# A minibinder along the edge strand of an ABM domain-containing protein

The starting design was a 63-residue minibinder that laid its third strand alongside a strand near the C-terminus of its target, an ABM domain-containing protein. All structures and binding effects described here were predicted by computation rather than measured at the bench.

Target sequence: MTAVAVLRARAGREAEMREQARSMVAASLAEPGCLSYRNYVDPDDPRAWVVVEEWETREAFEAHLASPHLARSLERTAELLDGPPELRVLTAAG

Starting binder sequence: MFRARIDEIELAGKPHYMLIIEITDERGNTETIYALAPARPRMRRAYERMIERERRRYLRSLQ

Backbone model:
Amino acid sequence: MTAVAVLRARAGREAEMREQARSMVAASLAEPGCLSYRNYVDPDDPRAWVVVEEWETREAFEAHLASPHLARSLERTAELLDGPPELRVLTAAG
Amino acid sequence: MFRARIDEIELAGKPHYMLIIEITDERGNTETIYALAPARPRMRRAYERMIERERRRYLRSLQ
């Protein structure tokens, strides 16, 4: 199961947002069912930060959404972001 | 089909808004969008804008 998360920093807060987003990697990889968790930059939008996530099951992904470490990250980034992080769950296209 | 809801949930002792948007195309393929943020008025307004954007995208896809 693949999810793509997009975070969009407020102008001037990009470095702070990136630091908080990087801090999520080790904790997310340690969660049961996390297969990969990779950060990307958008070359056309320097305020954007993209995470491509792979989860073994939908239940593992939903547990991630309810996790305390994610909640703490959301609280820390609320002041840094233009709006809430946006996560799309993707289905394989044949 | 287009469905959207905003749930209030408690995470780590603090209120949050969770947005869930579900879109099913004519072939039955489903796309789900989540957003999760502390329960603040600015975040709720951002969610309303996201829902409108995705609803318009969905309606255009039917034409």

Binder Thr32 and Tyr34 paired through their backbones with target Val89 and Leu87. Binder Leu11, Met18, Tyr34, Leu36 and Pro38 rested against the target's helices, while the binder's own helix covered target Pro84, Glu86 and Arg88. Each variant was built on the running best, and its replacements were kept only if it did better.

## The paired strand and its flanks

With serine in place of binder Ala35, the modelled interaction got stronger. Alanine had only grazed target Pro84 and Pro85, whereas serine hydrogen-bonded to the Pro85 backbone. That bond, gained for little added bulk, probably explained the improvement, although binder Arg42 let go of the backbone of target Leu81 and Asp82. This variant became the running best.

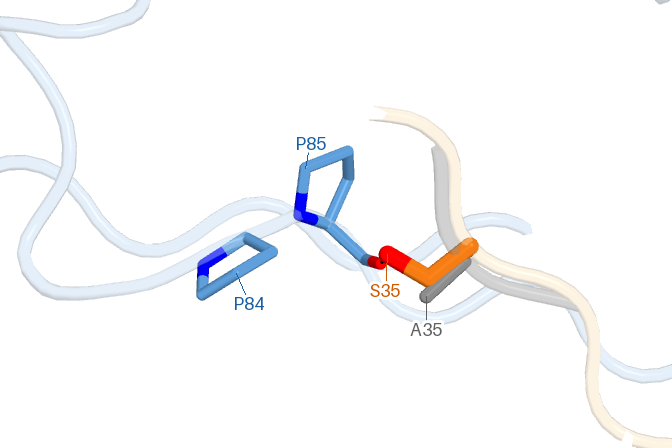
Serine in place of binder Ala35 beside target Pro84 and Pro85, with the old side chain gray, the new one orange and target residues blue. These views use one predicted model apiece and draw its polar contacts as dashes; the text follows the consensus of the predictions, so the two can differ.

Histidine in place of binder Glu31 was predicted to be neutral. Glutamate had formed a salt bridge with target Arg88 and leaned on Leu90, while histidine found no lasting partner, so those contacts appeared dispensable.

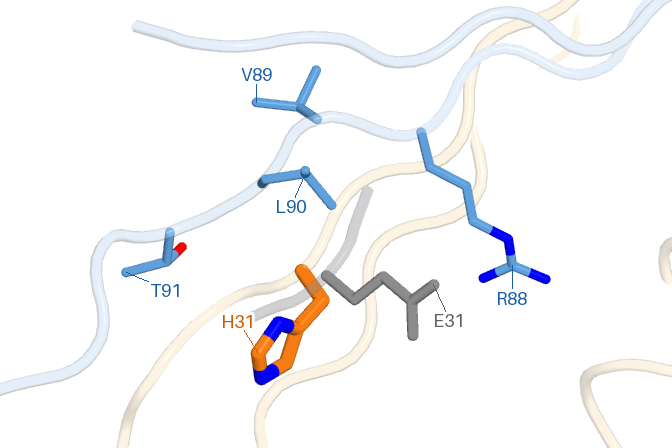
Histidine in place of binder Glu31, near target Arg88 and Leu90.

Methionine in place of binder Thr32 made no real difference in silico. Both residues held target Val89 through a backbone hydrogen bond, which presumably depended little on the choice between these side chains.

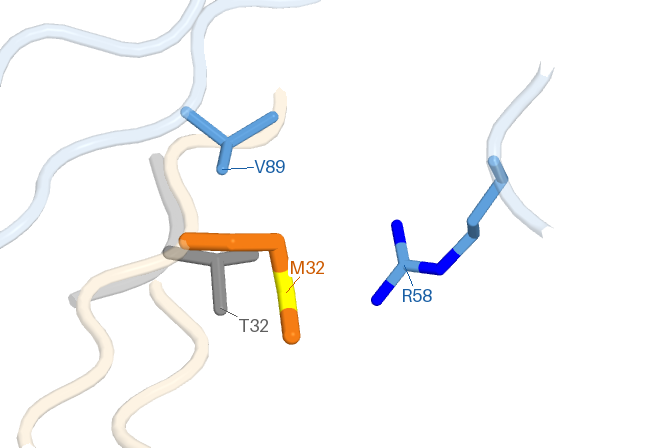
Methionine in place of binder Thr32, with target Arg58 and Val89.

A variant with valine in place of binder Thr30, isoleucine in place of Leu36 and glutamate in place of Arg42 matched the running best in silico. Isoleucine preserved the hydrophobic contact with target Leu65 and Leu74, and valine retained part of the hydrogen bonding to target Thr91. Glutamate gave up arginine's links to target Ala78 and Glu79, though new packing by binder Thr32 and Tyr34 may have compensated.

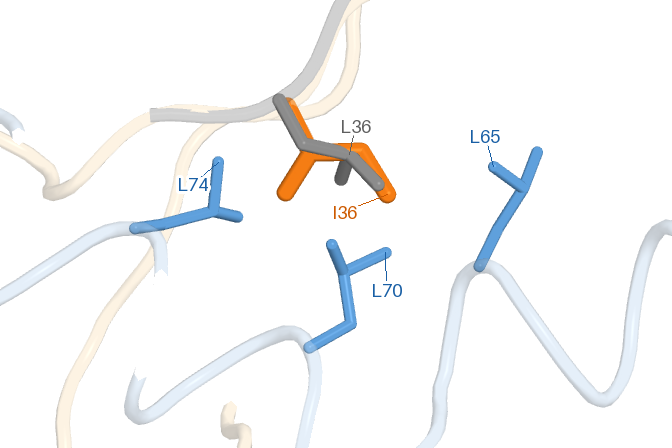
Isoleucine in place of binder Leu36, among target Leu65, Leu70 and Leu74.

Phenylalanine in place of Met50, on the binder's helix, underperformed in silico. Both side chains lay against target Glu86, and the only other change was that binder Arg53 no longer sat near the like charge of target Arg88. The contacts did not explain the setback.

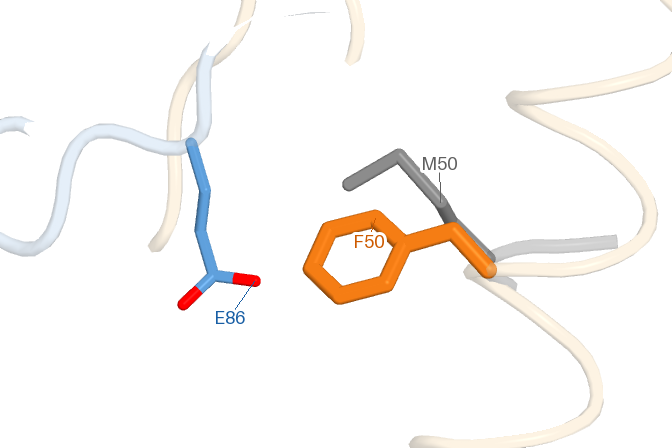
Phenylalanine in place of binder Met50, beside target Glu86.

The modelled interaction held steady with valine in place of binder Thr30, methionine in place of Tyr34 and asparagine in place of Arg40. Methionine lost tyrosine's hydrogen bond to target Arg58 but kept the backbone pairing and the packing against Phe61, Leu65, Leu87 and Val89, suggesting that hydrophobic bulk mattered more than the hydroxyl. Binder Val30 lost hold of target Thr91, and the loop's salt bridges to target Glu75 and Glu79 disappeared, without evident net cost.

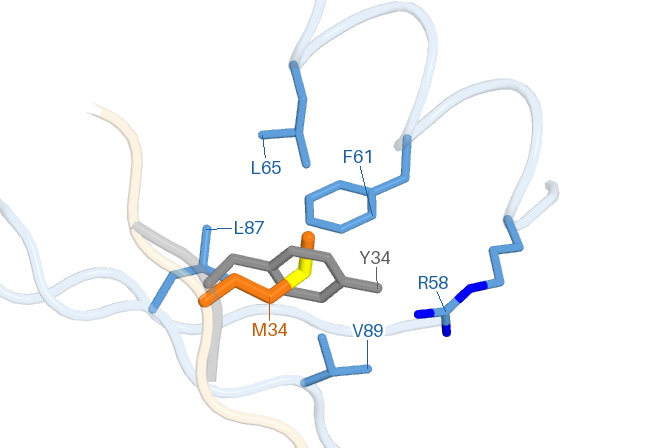
Methionine in place of binder Tyr34, with target Arg58, Phe61, Leu65, Leu87 and Val89.

Tyrosine in place of binder Ser35 was predicted to be severely deleterious. Serine had bonded to the backbone of target Pro85, but with tyrosine the binder could not be placed reliably at all. The ring may have been too large for a site so near the target's main chain.

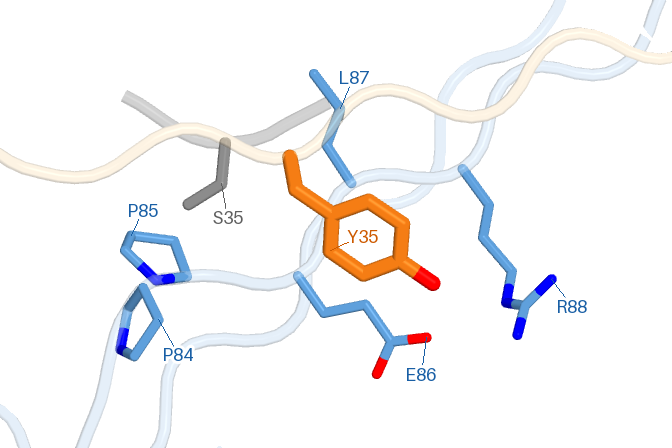
Tyrosine in place of binder Ser35, with target Pro84 through Arg88.

With glutamate in place of binder Tyr34, the modelled interaction got weaker. Glutamate formed a salt bridge with target Arg58 and kept the backbone pairing and the Val89 contact, but no longer packed against Phe61, Leu65 or Leu87. Since methionine had preserved that packing and been tolerated, a charge pair seemed a poor exchange for covering this hydrophobic patch.

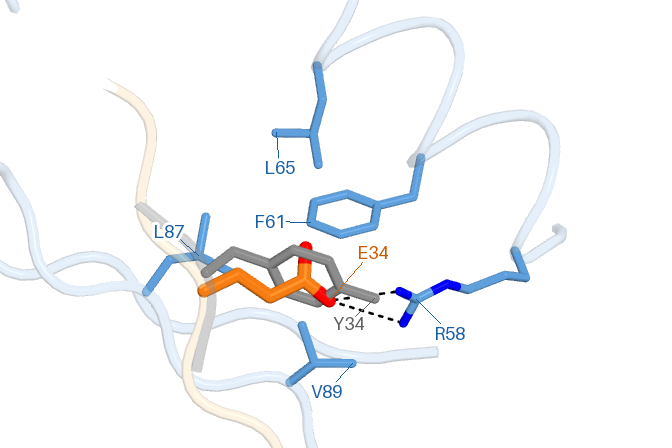
Glutamate in place of binder Tyr34, with target Arg58, Phe61, Leu65, Leu87 and Val89.

## The binder's helix and the adjoining sheet

Lysine in place of binder Arg42 was predicted to be neutral. Arginine had reached the backbone of target Ala78 and paired with Glu79, whereas lysine merely sat near the positive charge of target Arg10. Binder Met43 also lost its packing, so this end of the helix appeared to contribute little.

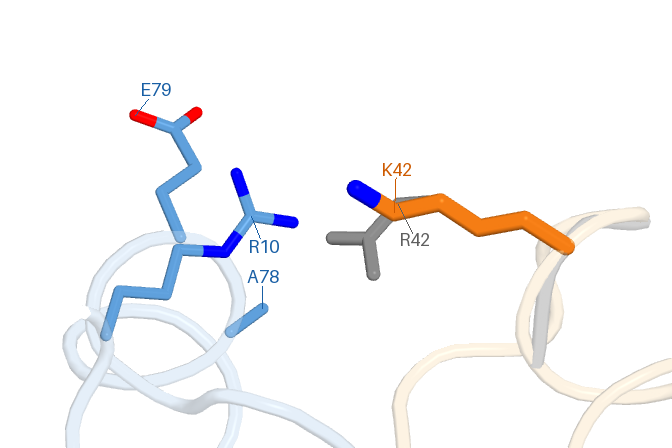
Lysine in place of binder Arg42, with target Arg10, Ala78 and Glu79.

Glutamate in place of binder Ala46 outperformed the running best in silico and was carried forward with Ser35. Alanine had touched target Pro84, while glutamate had no stable partner in this model. Binder Pro38 also lost some packing, and Arg40 lost its salt bridge to target Glu75, so the contacts left the gain unexplained.

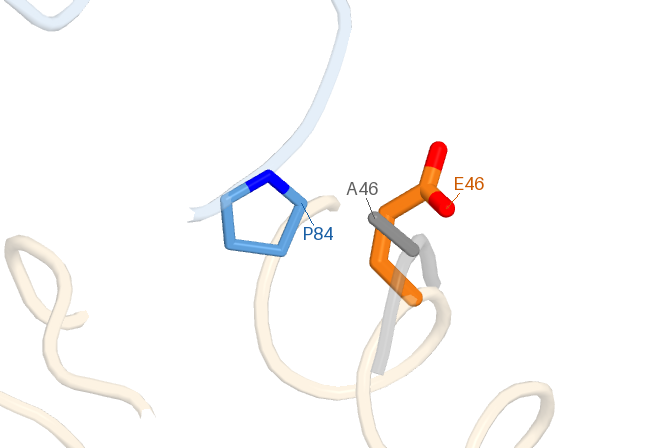
Glutamate in place of binder Ala46, near target Pro84.

Together, tryptophan in place of binder Gly28, phenylalanine in place of Thr32 and isoleucine in place of Ser35 underperformed badly in silico. Glycine had skimmed target Thr91 and Ala93, threonine had paired with Val89 and serine had bonded to Pro85; the variant gave no trustworthy arrangement to compare. The earlier tyrosine result made bulk at position 35 a suspect, but the blame could not be assigned.

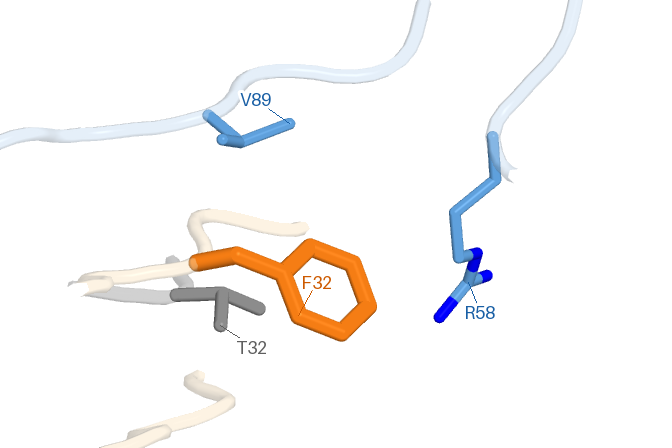
Phenylalanine in place of binder Thr32, with target Arg58 and Val89.

## The target's helical face and the strand beside it

Lysine in place of binder Met18, isoleucine in place of Glu22 and phenylalanine in place of Tyr47 were jointly predicted to be beneficial, and all entered the running best. On the second strand, lysine traded methionine's contact with target Leu65 for a salt bridge to Glu62. Position 22 had no persistent target contact before or after, and either ring at 47 lay on target Pro84. Binder Pro38 regained target Ala78, and Arg40 paired again with target Glu75 and Glu79. Better charge pairing was a plausible cause, though no replacement was tested alone.

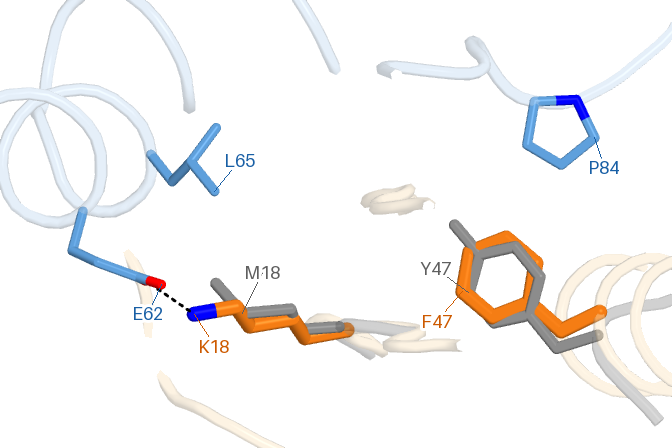
Lysine in place of binder Met18 and phenylalanine in place of Tyr47, with target Glu62, Leu65 and Pro84.

The modelled interaction got much weaker with phenylalanine in place of Leu11, on the binder's first strand. Leucine had fitted against target Ala66 and Ala71, whereas the ring lay against Ala71 and Leu74. Binder Lys18, Leu36 and Pro38 lost contact with target Glu62, Leu65 and Glu75, respectively, suggesting that the larger side chain disturbed the fit across this face.

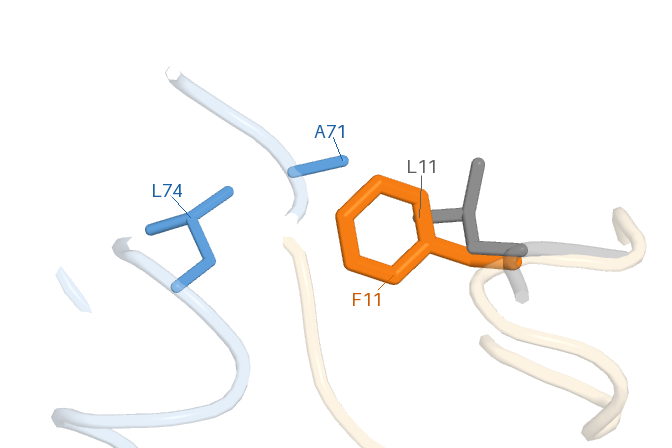
Phenylalanine in place of binder Leu11 near target Ala71 and Leu74, with the old binder laid onto the new pose.

Glutamate in place of binder Ser35 was predicted to be strongly deleterious, and no dependable pose emerged. Unlike serine's hydroxyl, a carboxylate cannot donate a hydrogen bond to the carbonyl of target Pro85, and it might also have been repelled by target Glu86. Excess size, however, was the simplest explanation shared with tyrosine and isoleucine.

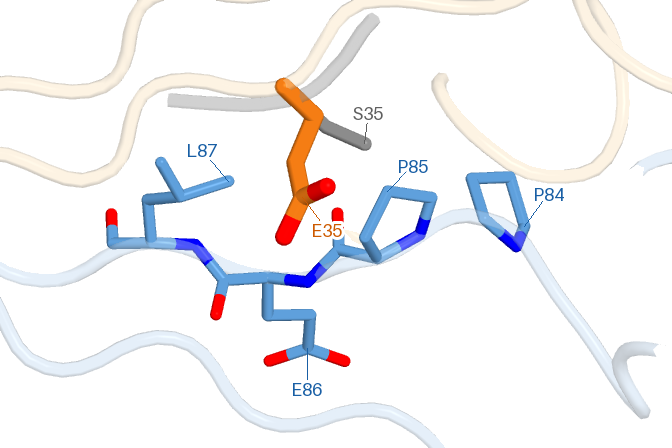
Glutamate in place of binder Ser35 near target Pro84 through Leu87, with the variant laid onto the earlier design's pose.

A variant carrying glutamate in place of binder Ala12, aspartate in place of Gly28 and phenylalanine in place of Leu36 underperformed by a wide margin in silico. The acidic residues found no steady partners where their predecessors had brushed the target. Position 36 left target Leu65 and Leu74 for Pro84, and the whole binder shifted, separating its His16 and Lys18 from target Glu75 and Glu62. The ring may not have fitted where leucine and isoleucine had, although the added charges could also have contributed.

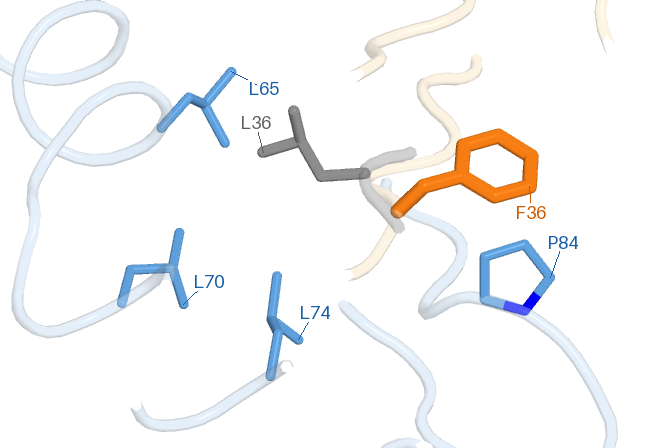
Phenylalanine in place of binder Leu36, with target Leu65, Leu70, Leu74 and Pro84.

Valine in place of Arg27, in a binder loop, left the modelled interaction essentially unchanged. Either residue made only glancing contact with target Ala93, consistent with a position at the fringe of the interface.

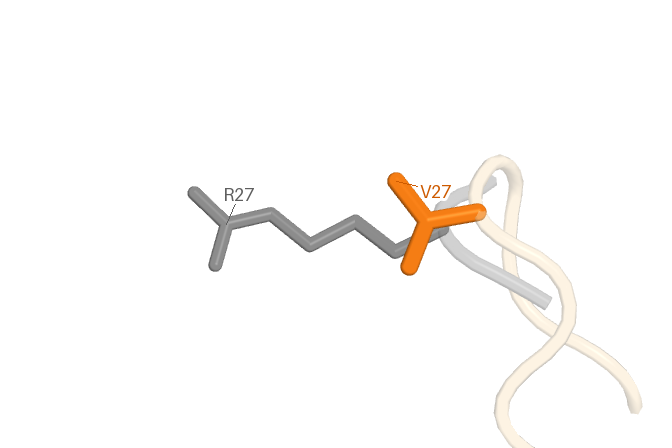
Valine in place of binder Arg27, with no target residue close enough to be drawn.

## What the target wants from a binder

The best design overall carried Lys18, Ile22, Ser35, Glu46 and Phe47. It far outperformed the starting design in silico, and its interface was predicted with confidence.

Final binder sequence: MFRARIDEIELAGKPHYKLIIIITDERGNTETIYSLAPARPRMRREFERMIERERRRYLRSLQ

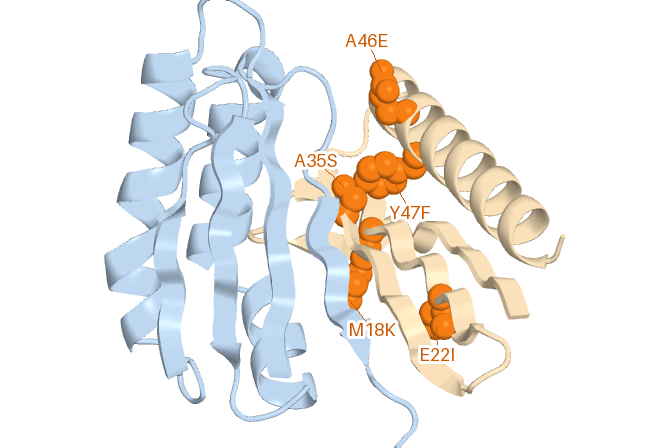
The final complex, with the target pale blue, the binder pale orange and side chains that differ from the start as orange spheres.

The predictions favored a binder strand whose backbone at positions 30, 32 and 34 paired with target Thr91, Val89 and Leu87. Position 34 suited a large, mostly hydrophobic side chain over target Phe61 and Leu65, and position 35 a small hydrogen-bond donor, serine, facing target Pro85. Against the target's helices, the models preferred leucine at binder position 11 and accepted leucine or isoleucine at 36. Binder Lys18 opposite target Glu62 was favored as part of a group, and binder Glu46 for unclear reasons, while binder positions 27, 30, 31, 32, 40 and 42 tolerated at least some change.

The predictions argued against larger side chains at binder position 35, glutamate at 34, and phenylalanine at 11, at 50 and, less certainly, at 36.